Scientist: The target is the alkaline shock family protein YloU from Micrococcaceae: MEMTPGPGGPPSCDRSEDDIWDRLDLPPDAHERACPHCTQQRERLQPLLEATRRWRTDPEETAEEDAALERIRRSAMEGIRAEIRRGRRVRVKVSQRGPIDISVFVLNEVIRRAADSVEGIELGRHGASSATDASGHPAVVCQVNVQMRPGERAVDLSNRLRAAVTDALAAELGVTPASVDITVEDIIDE

The starting design is a 66-residue minibinder: MDRIISESFSAASYIKRRVAKGKMSREEGVEHLEAHYELLKEVLGEEYREVLEIFEEIIEEVKNIS

This is the structural model for those sequences.
Amino acid sequence: MEMTPGPGGPPSCDRSEDDIWDRLDLPPDAHERACPHCTQQRERLQPLLEATRRWRTDPEETAEEDAALERIRRSAMEGIRAEIRRGRRVRVKVSQRGPIDISVFVLNEVIRRAADSVEGIELGRHGASSATDASGHPAVVCQVNVQMRPGERAVDLSNRLRAAVTDALAAELGVTPASVDITVEDIIDE
Amino acid sequence: MDRIISESFSAASYIKRRVAKGKMSREEGVEHLEAHYELLKEVLGEEYREVLEIFEEIIEEVKNIS
């Protein structure tokens, strides 16, 4: 198995540290046994797992402590997510002064809010990426996966969703996407 | 890193509660938290400084439990 290589061209592995962490208390699987990266990360993470597992919440205390822990975790995680989001950008156009890039998280947030305004769907995975138009200029492509409620017509819903996303990007960011690609993944009951 | 961080803070919160309830001494709690912090710091690195600072705040809170 290979994953997208990083700088320097190392062997590919698509396991994140969290993926490896989730399996640390299990015997290595076939991939982990054969993968130098997974082997190294399992060894690196093991002492932290042991320290973490040593102290577990008493079930009777969980509700109150979960609220306090969630506040701390949310604050810490939002700071980390903001730093990571600032590092990933989509080139949306080139101005007189150079390229204009927008954070992938800003684009995703606009898409999410636009999709939330459309009745009859549940939003799934969504994102934006940079493409190149016929003139060689950057263009934004959006992908939006949804689940549809019974009684909706897929074409009509897709047209409403595409319009909502397109209008929101234009109004909020001044970005006109080259396409908004919609996939209806499932029909759900409510 | 989200799960690694979340579980570390869960363990830290649990130690803090044990100290606050008198089930663990303040000194013992601080010792466990400082050991955990060094392991977390080694795993996370400097790009996670904000997370490490929040963990340090928990250690200081435990030091000040009366």

Where do they meet?

Colleague: The binder's first two helices lie along a largely helical target surface, running from acidic Asp18 and Asp22 past Trp21 and Leu48 to Trp55, with further contacts at Met77 and Ile80. All structures and binding effects here are computed, not measured. Each trial alters the template, the best binder so far.

Scientist: Binder Asp2 touches target Asp18 and Met77, Ser6 grazes Arg73, and His36 rests on Leu48, Ala51 and Thr52. How would you describe the impact of p.Asp2Glu + p.Ser6Met + p.His36Ile?

Colleague: Positive, the predictions say, and this becomes the template. Glu2 adds a salt bridge to target Arg81, Met6 packs against Arg73 and Met77, and Ile36 keeps Ala51 and Thr52. Longer reach plausibly helps, but no single replacement can take the credit.

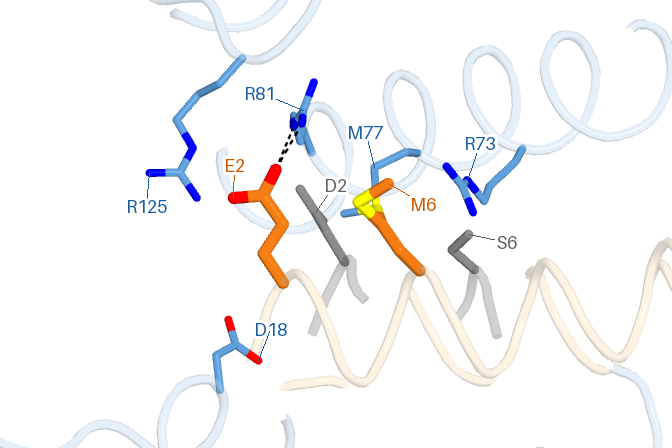
The p.Asp2Glu + p.Ser6Met sites near target Asp18, Arg73, Met77 and Arg81, with old side chains gray, new ones orange and target residues blue. Each close-up shows one of several predicted models, with close polar atoms joined by dashes; the text counts only contacts that most of the models share.

Scientist: Binder Glu42 only brushes target Arg44. What does p.Glu42Met do to recognition?

Colleague: Predicted recognition is essentially the same, so the template stays. Met42 is just as peripheral, which may explain it, although binder Arg17 loses its salt bridge to target Glu65.

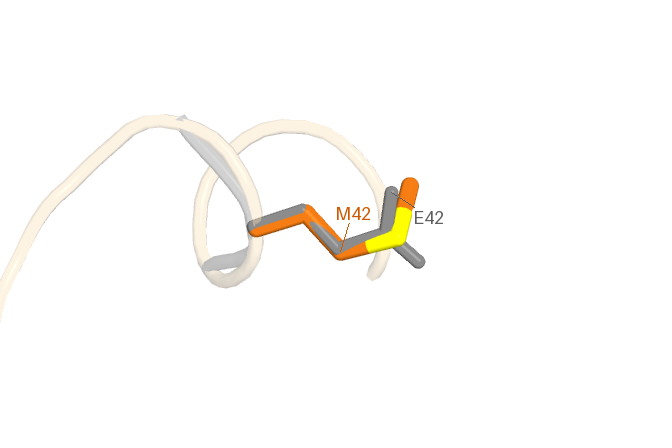
An overlay of p.Glu42Met, with no target residue close enough to draw.

Scientist: Ile5, in the binder's first helix, sits against target Ile80. Does p.Ile5Leu improve or worsen binding?

Colleague: Neither; it is predicted to be neutral, and we keep isoleucine. Leucine covers Ile80 too, so either hydrophobic shape seems to serve.

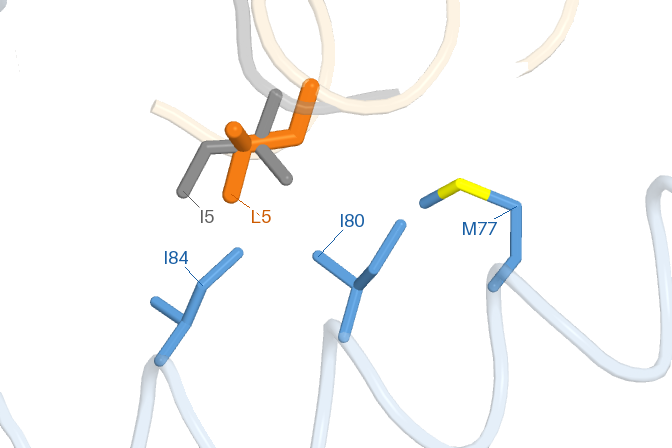
The p.Ile5Leu site beside target Met77, Ile80 and Ile84.

Scientist: Further along, binder Ser13 hardly reaches target Leu69 and Ile72. With p.Ser13Phe, is the complex more or less stable?

Colleague: More stable in the model, making this the new template. The ring lies across target Arg73, Ala76, Met77 and Ile80, probably burying nonpolar surface that serine cannot cover. Binder Glu2 also leaves Met77 for Arg81 and Ile84 and gains a salt bridge to Arg85.

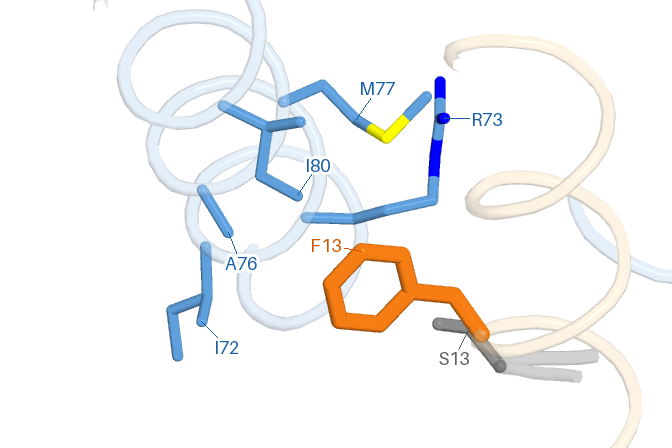
The p.Ser13Phe site with target Ile72, Arg73, Ala76, Met77 and Ile80.

Scientist: So binder Glu2 pairs with two arginines. Met6 now contacts target Met77, Arg81 and Ile84, while Glu7 hydrogen-bonds to Trp21 and pairs with Arg56. With p.Glu2Asp + p.Met6Lys + p.Glu7Asp, do we lose affinity?

Colleague: Yes, predicted affinity falls sharply, and the binder docks differently. Asp2 has no lasting contact, Lys6 moves to target Trp21, and Asp7 pairs with Arg73. Shorter acids and a charge replacing methionine may all disturb the fit, but their effects cannot be separated.

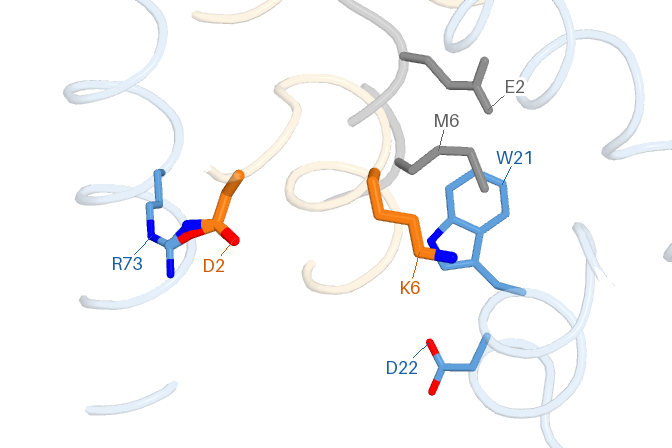
An overlay showing p.Glu2Asp + p.Met6Lys with target Trp21, Asp22 and Arg73.

Scientist: Binder Lys21 pairs with target Glu65, His32 leans on Trp55, and Glu47 skims Gly87 and Arg88. Is binding stronger or weaker with p.Lys21Ala + p.His32Tyr + p.Glu47Met?

Colleague: Weaker, by prediction. Ala21 loses the salt bridge, Tyr32 stays on Trp55, and Met47 merely grazes target Glu83. The pose shifts and binder Glu2 loses Arg85. Those lost charge pairs could matter, though no replacement is singled out.

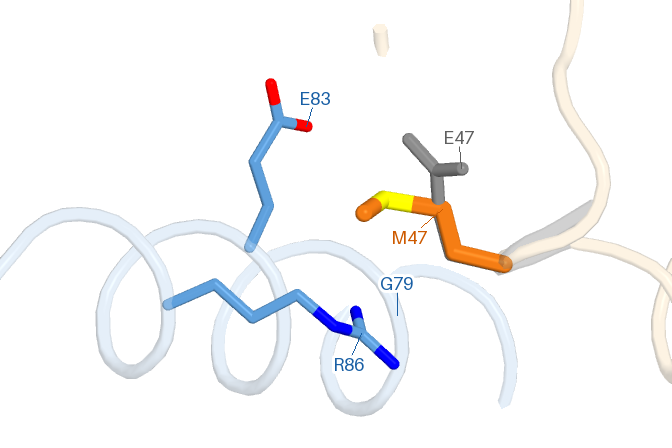
An overlay showing p.Glu47Met near target Gly79, Glu83 and Arg86.

Scientist: In the binder's second helix, Ile36 covers target Ala51 and Thr52, and Val43 touches Leu45 and hydrogen-bonds through backbone to Arg44. Adding Met6, on its Met77 patch, what is the impact of p.Met6Leu + p.Ile36Glu + p.Val43Phe?

Colleague: Strongly negative, most likely; no reliable pose emerges. A charge facing alanine and threonine could be costly, as could a bulky ring at 43, but the cause is unresolved.

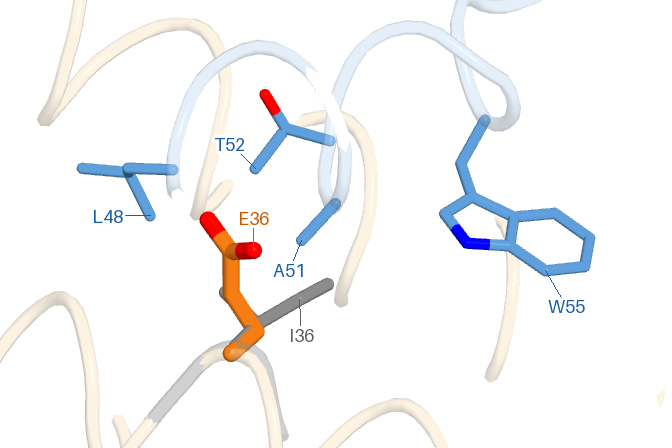
The p.Ile36Glu site, overlaid on the template's pose, with target Leu48, Ala51, Thr52 and Trp55.

Scientist: Binder Met6 and Phe13 share target Met77, and Arg18 lies against Trp55. How does p.Met6Lys + p.Phe13Ala + p.Arg18Lys affect recognition?

Colleague: Predicted recognition suffers. Lys6 keeps Met77 but sits near the like-charged target Arg81, Ala13 reaches only Ile72 and Arg73, and Lys18 trades Trp55 for salt bridges to Asp58 and Glu61. The new pairs apparently cannot offset the combined losses.

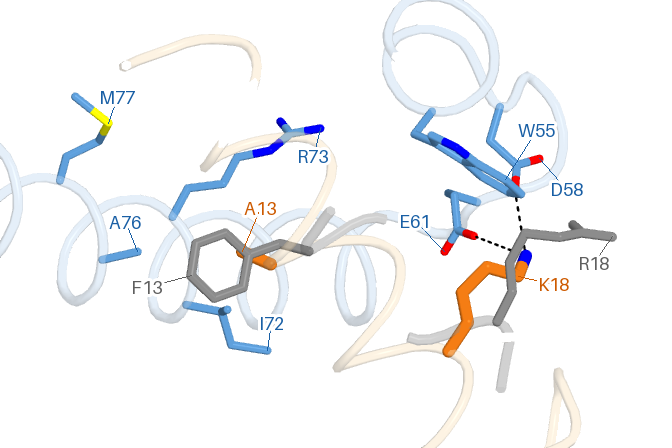
The p.Phe13Ala + p.Arg18Lys sites with target Trp55, Asp58, Glu61, Ile72, Arg73, Ala76 and Met77.

Scientist: Take binder Phe13 alone, spanning the target patch from Arg73 to Ile80. Does p.Phe13Gln improve or worsen binding?

Colleague: It worsens predicted binding. Glutamine finds no stable partner, and binder Lys21 loses target Glu65. Together with serine and alanine, this suggests the patch needs a side chain both large and hydrophobic.

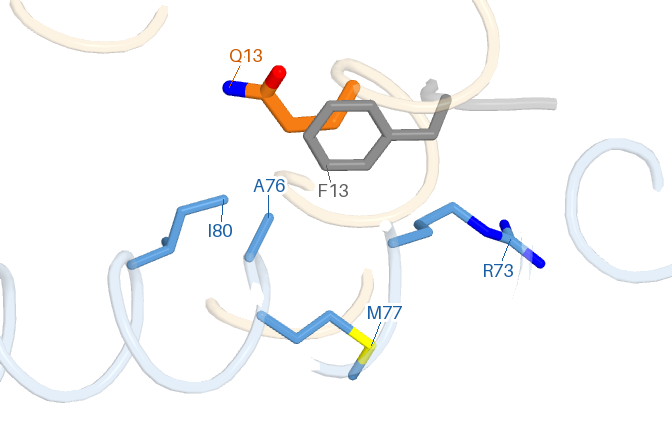
The p.Phe13Gln site facing target Arg73, Ala76, Met77 and Ile80.

Scientist: Binder Leu40, in the second helix, meets target Leu48. Would p.Leu40Ser make the complex more or less stable?

Colleague: Less stable, as modelled. Serine scarcely reaches Leu48, and is probably too short and polar to replace leucine-against-leucine packing.

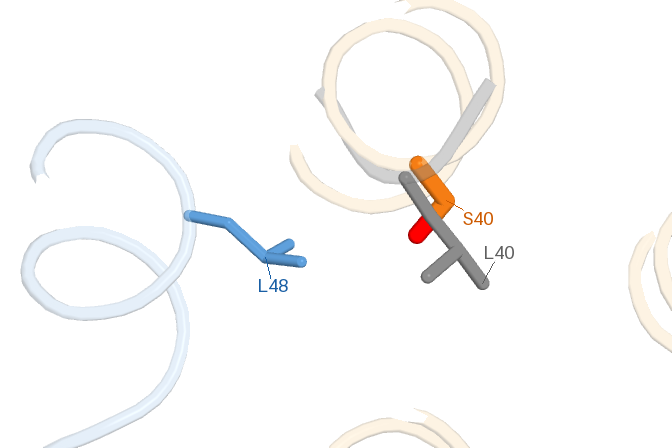
An overlay of p.Leu40Ser beside target Leu48.

Scientist: Back to binder Glu2, which bridges target Arg81 and Arg85. If we make p.Glu2Gln, do we lose affinity?

Colleague: Yes, computed affinity falls. Gln2 retains target Ile84 and the backbone hydrogen bond to Asp18, but both salt bridges vanish. Since the two side chains are similar in size, charge looks like the important difference.

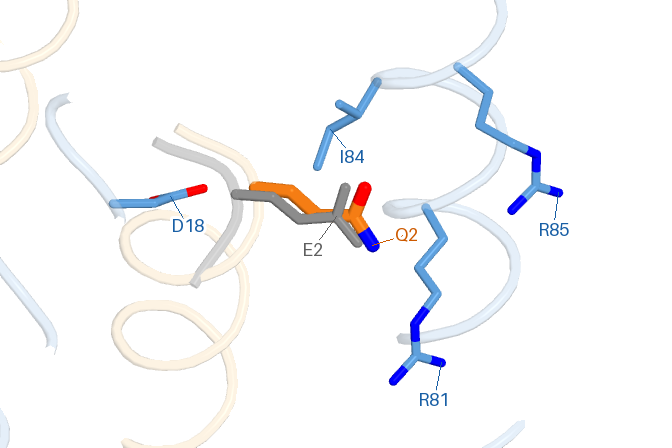
The p.Glu2Gln site with target Asp18, Arg81, Ile84 and Arg85.

Scientist: Binder Arg18, in the first helix, rests on target Trp55. Is p.Arg18Met stronger or weaker?

Colleague: Much weaker in the prediction, with no trustworthy pose. Arginine's flat, charged end may stack on the tryptophan ring, which methionine cannot copy. Lysine also left that ring, albeit alongside other replacements, so charge alone may not suffice.

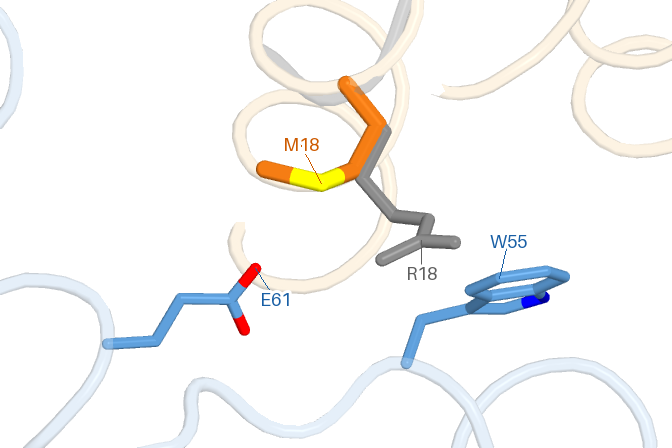
The p.Arg18Met site, overlaid on the template's pose, near target Trp55 and Glu61.

Scientist: What is the impact of p.Glu2Arg, at the binder position paired with target Arg81 and Arg85?

Colleague: Very negative, the model suggests, and it cannot place the binder with confidence. Repulsion between arginines would explain why reversing the charge costs more than removing it.

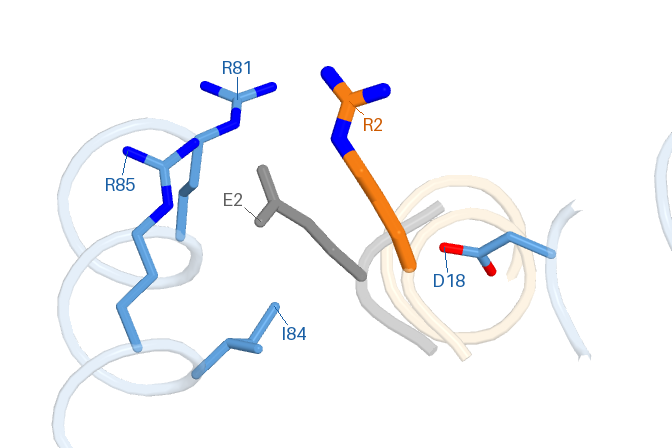
The p.Glu2Arg site, overlaid on the template's pose, with target Asp18, Arg81, Ile84 and Arg85.

Scientist: Binder Val43 contacts target Leu45, with that backbone hydrogen bond to Arg44. How does p.Val43Gln affect recognition?

Colleague: It looks essentially unchanged in the prediction, so valine stays. Gln43 loses the hydrogen bond but still meets Leu45, perhaps through its nonpolar stem. Binder Glu7 also gains a salt bridge to target Arg53.

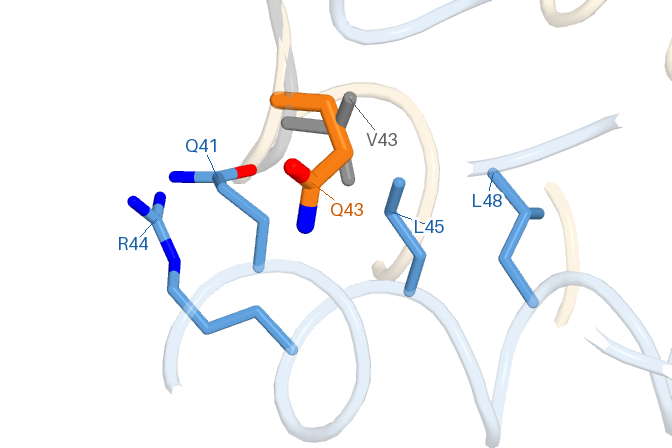
The p.Val43Gln site among target Gln41, Arg44, Leu45 and Leu48.

Scientist: Near the binder's N-terminus, Arg3 lies against target Asp18 and forms a salt bridge with Asp22. Does p.Arg3Glu improve or worsen binding?

Colleague: Worsens it, by prediction. Glu3 keeps the backbone hydrogen bond to Asp18 but puts a negative charge beside both aspartates. Repulsion probably drives the accompanying shift in pose, in which binder Glu2 swaps target Arg81 for Arg73.

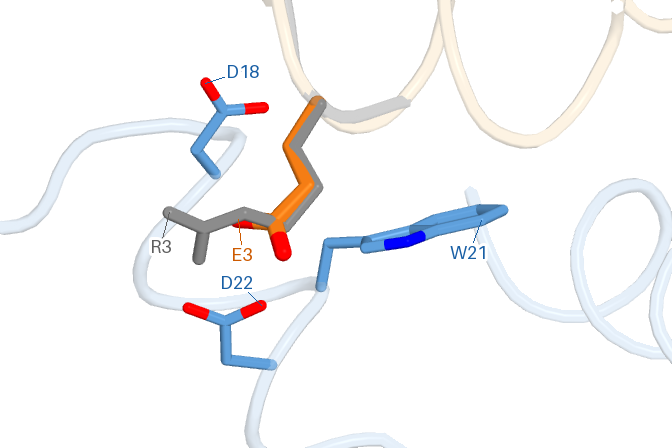
An overlay of p.Arg3Glu with target Asp18, Trp21 and Asp22.

Scientist: Binder Lys21 has its salt bridge to target Glu65. With p.Lys21Arg, is the complex more or less stable?

Colleague: About equally stable in the model, and the template is unchanged. Arginine makes only glancing contact with Glu65, so that particular bridge seems dispensable, at least while the positive charge remains.

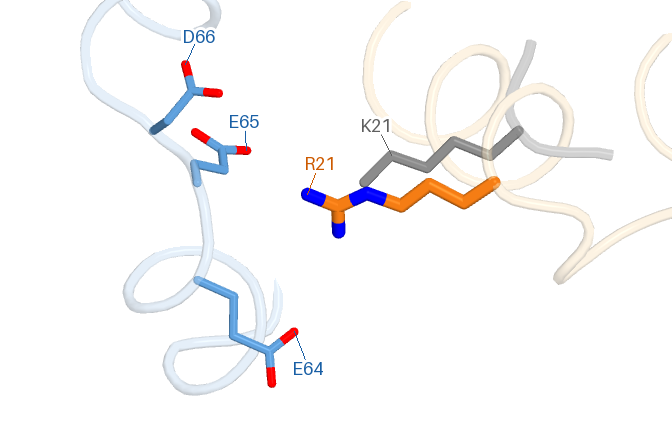
The p.Lys21Arg site near target Glu64, Glu65 and Asp66.

Scientist: Binder Glu7 engages target Trp21 and Arg56, but also sits close to acidic Asp22. Does p.Glu7Arg cost affinity?

Colleague: Yes, affinity is expected to drop. Arg7 still lies on Trp21 and hydrogen-bonds to the backbone of target Thr52 and Trp55, but the pose shifts. Turning attraction to Arg56 into repulsion probably outweighs any relief near Asp22.

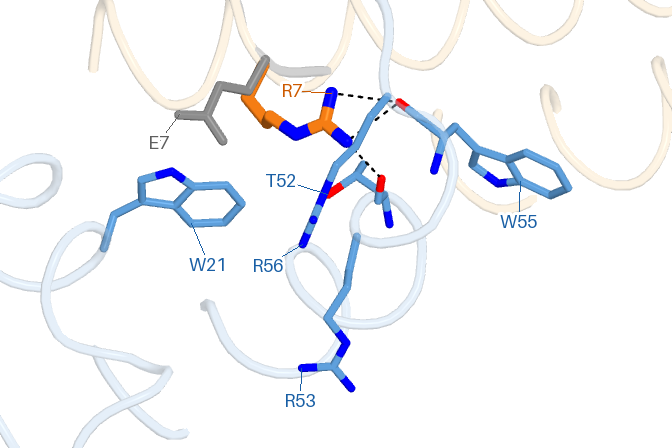
An overlay of p.Glu7Arg with target Trp21, Thr52, Arg53, Trp55 and Arg56.

Scientist: Binder Leu39, in the second helix, covers target Pro47 and Leu48. Is p.Leu39Gln stronger or weaker?

Colleague: Far weaker, as predicted, and no dependable pose is found. An amide there would probably shed water without finding hydrogen-bond partners on those nonpolar side chains.

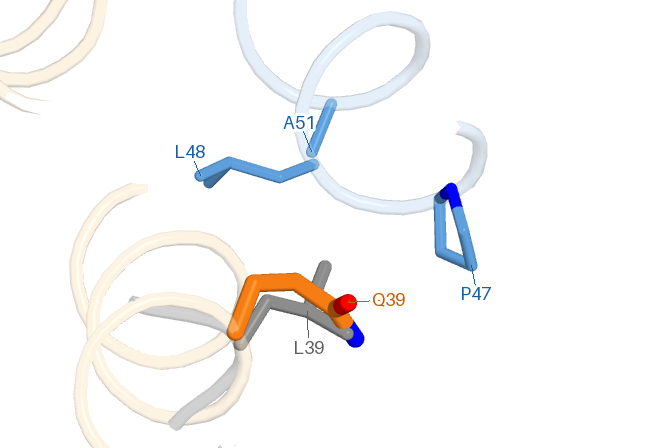
The p.Leu39Gln site, overlaid on the template's pose, with target Pro47, Leu48 and Ala51.

Scientist: Which design comes out best overall?

Colleague: The one carrying p.Asp2Glu + p.Ser6Met + p.Ser13Phe + p.His36Ile, predicted to bind far better than the start, with a confidently modelled interface: MERIIMESFSAAFYIKRRVAKGKMSREEGVEHLEAIYELLKEVLGEEYREVLEIFEEIIEEVKNIS

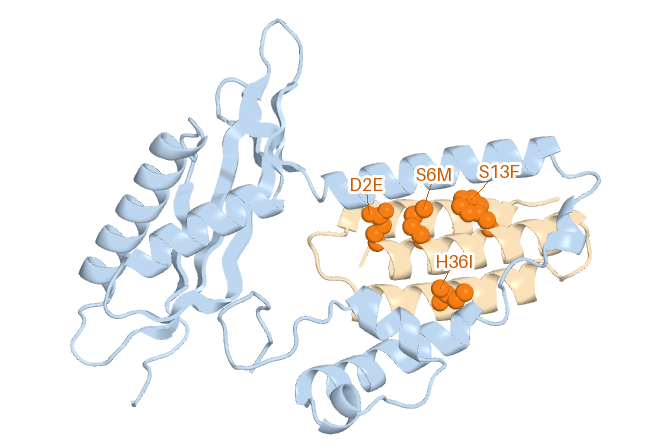
The final complex, with the target pale blue, the binder pale orange and side chains that differ from the start as orange spheres.

Scientist: What does this target want from a binder?

Colleague: The predictions favor hydrophobic cover on two patches: a large ring at binder position 13 over target Ala76, Met77 and Ile80, and leucines at 39 and 40 over Pro47 and Leu48. Met6 and Ile36 fit that picture, though neither is tested alone.

They also favor matched charges: binder Glu2 facing target Arg81 and Arg85, Arg3 facing Asp18 and Asp22, and Glu7 by Trp21 and Arg56, plus Arg18 against Trp55. Binder positions 5, 21, 42 and 43 each tolerate the single replacement tried. Avoid reversing the charges at 2, 3 or 7, neutralising 2 or 18, and putting polar side chains at 13, 39 or 40.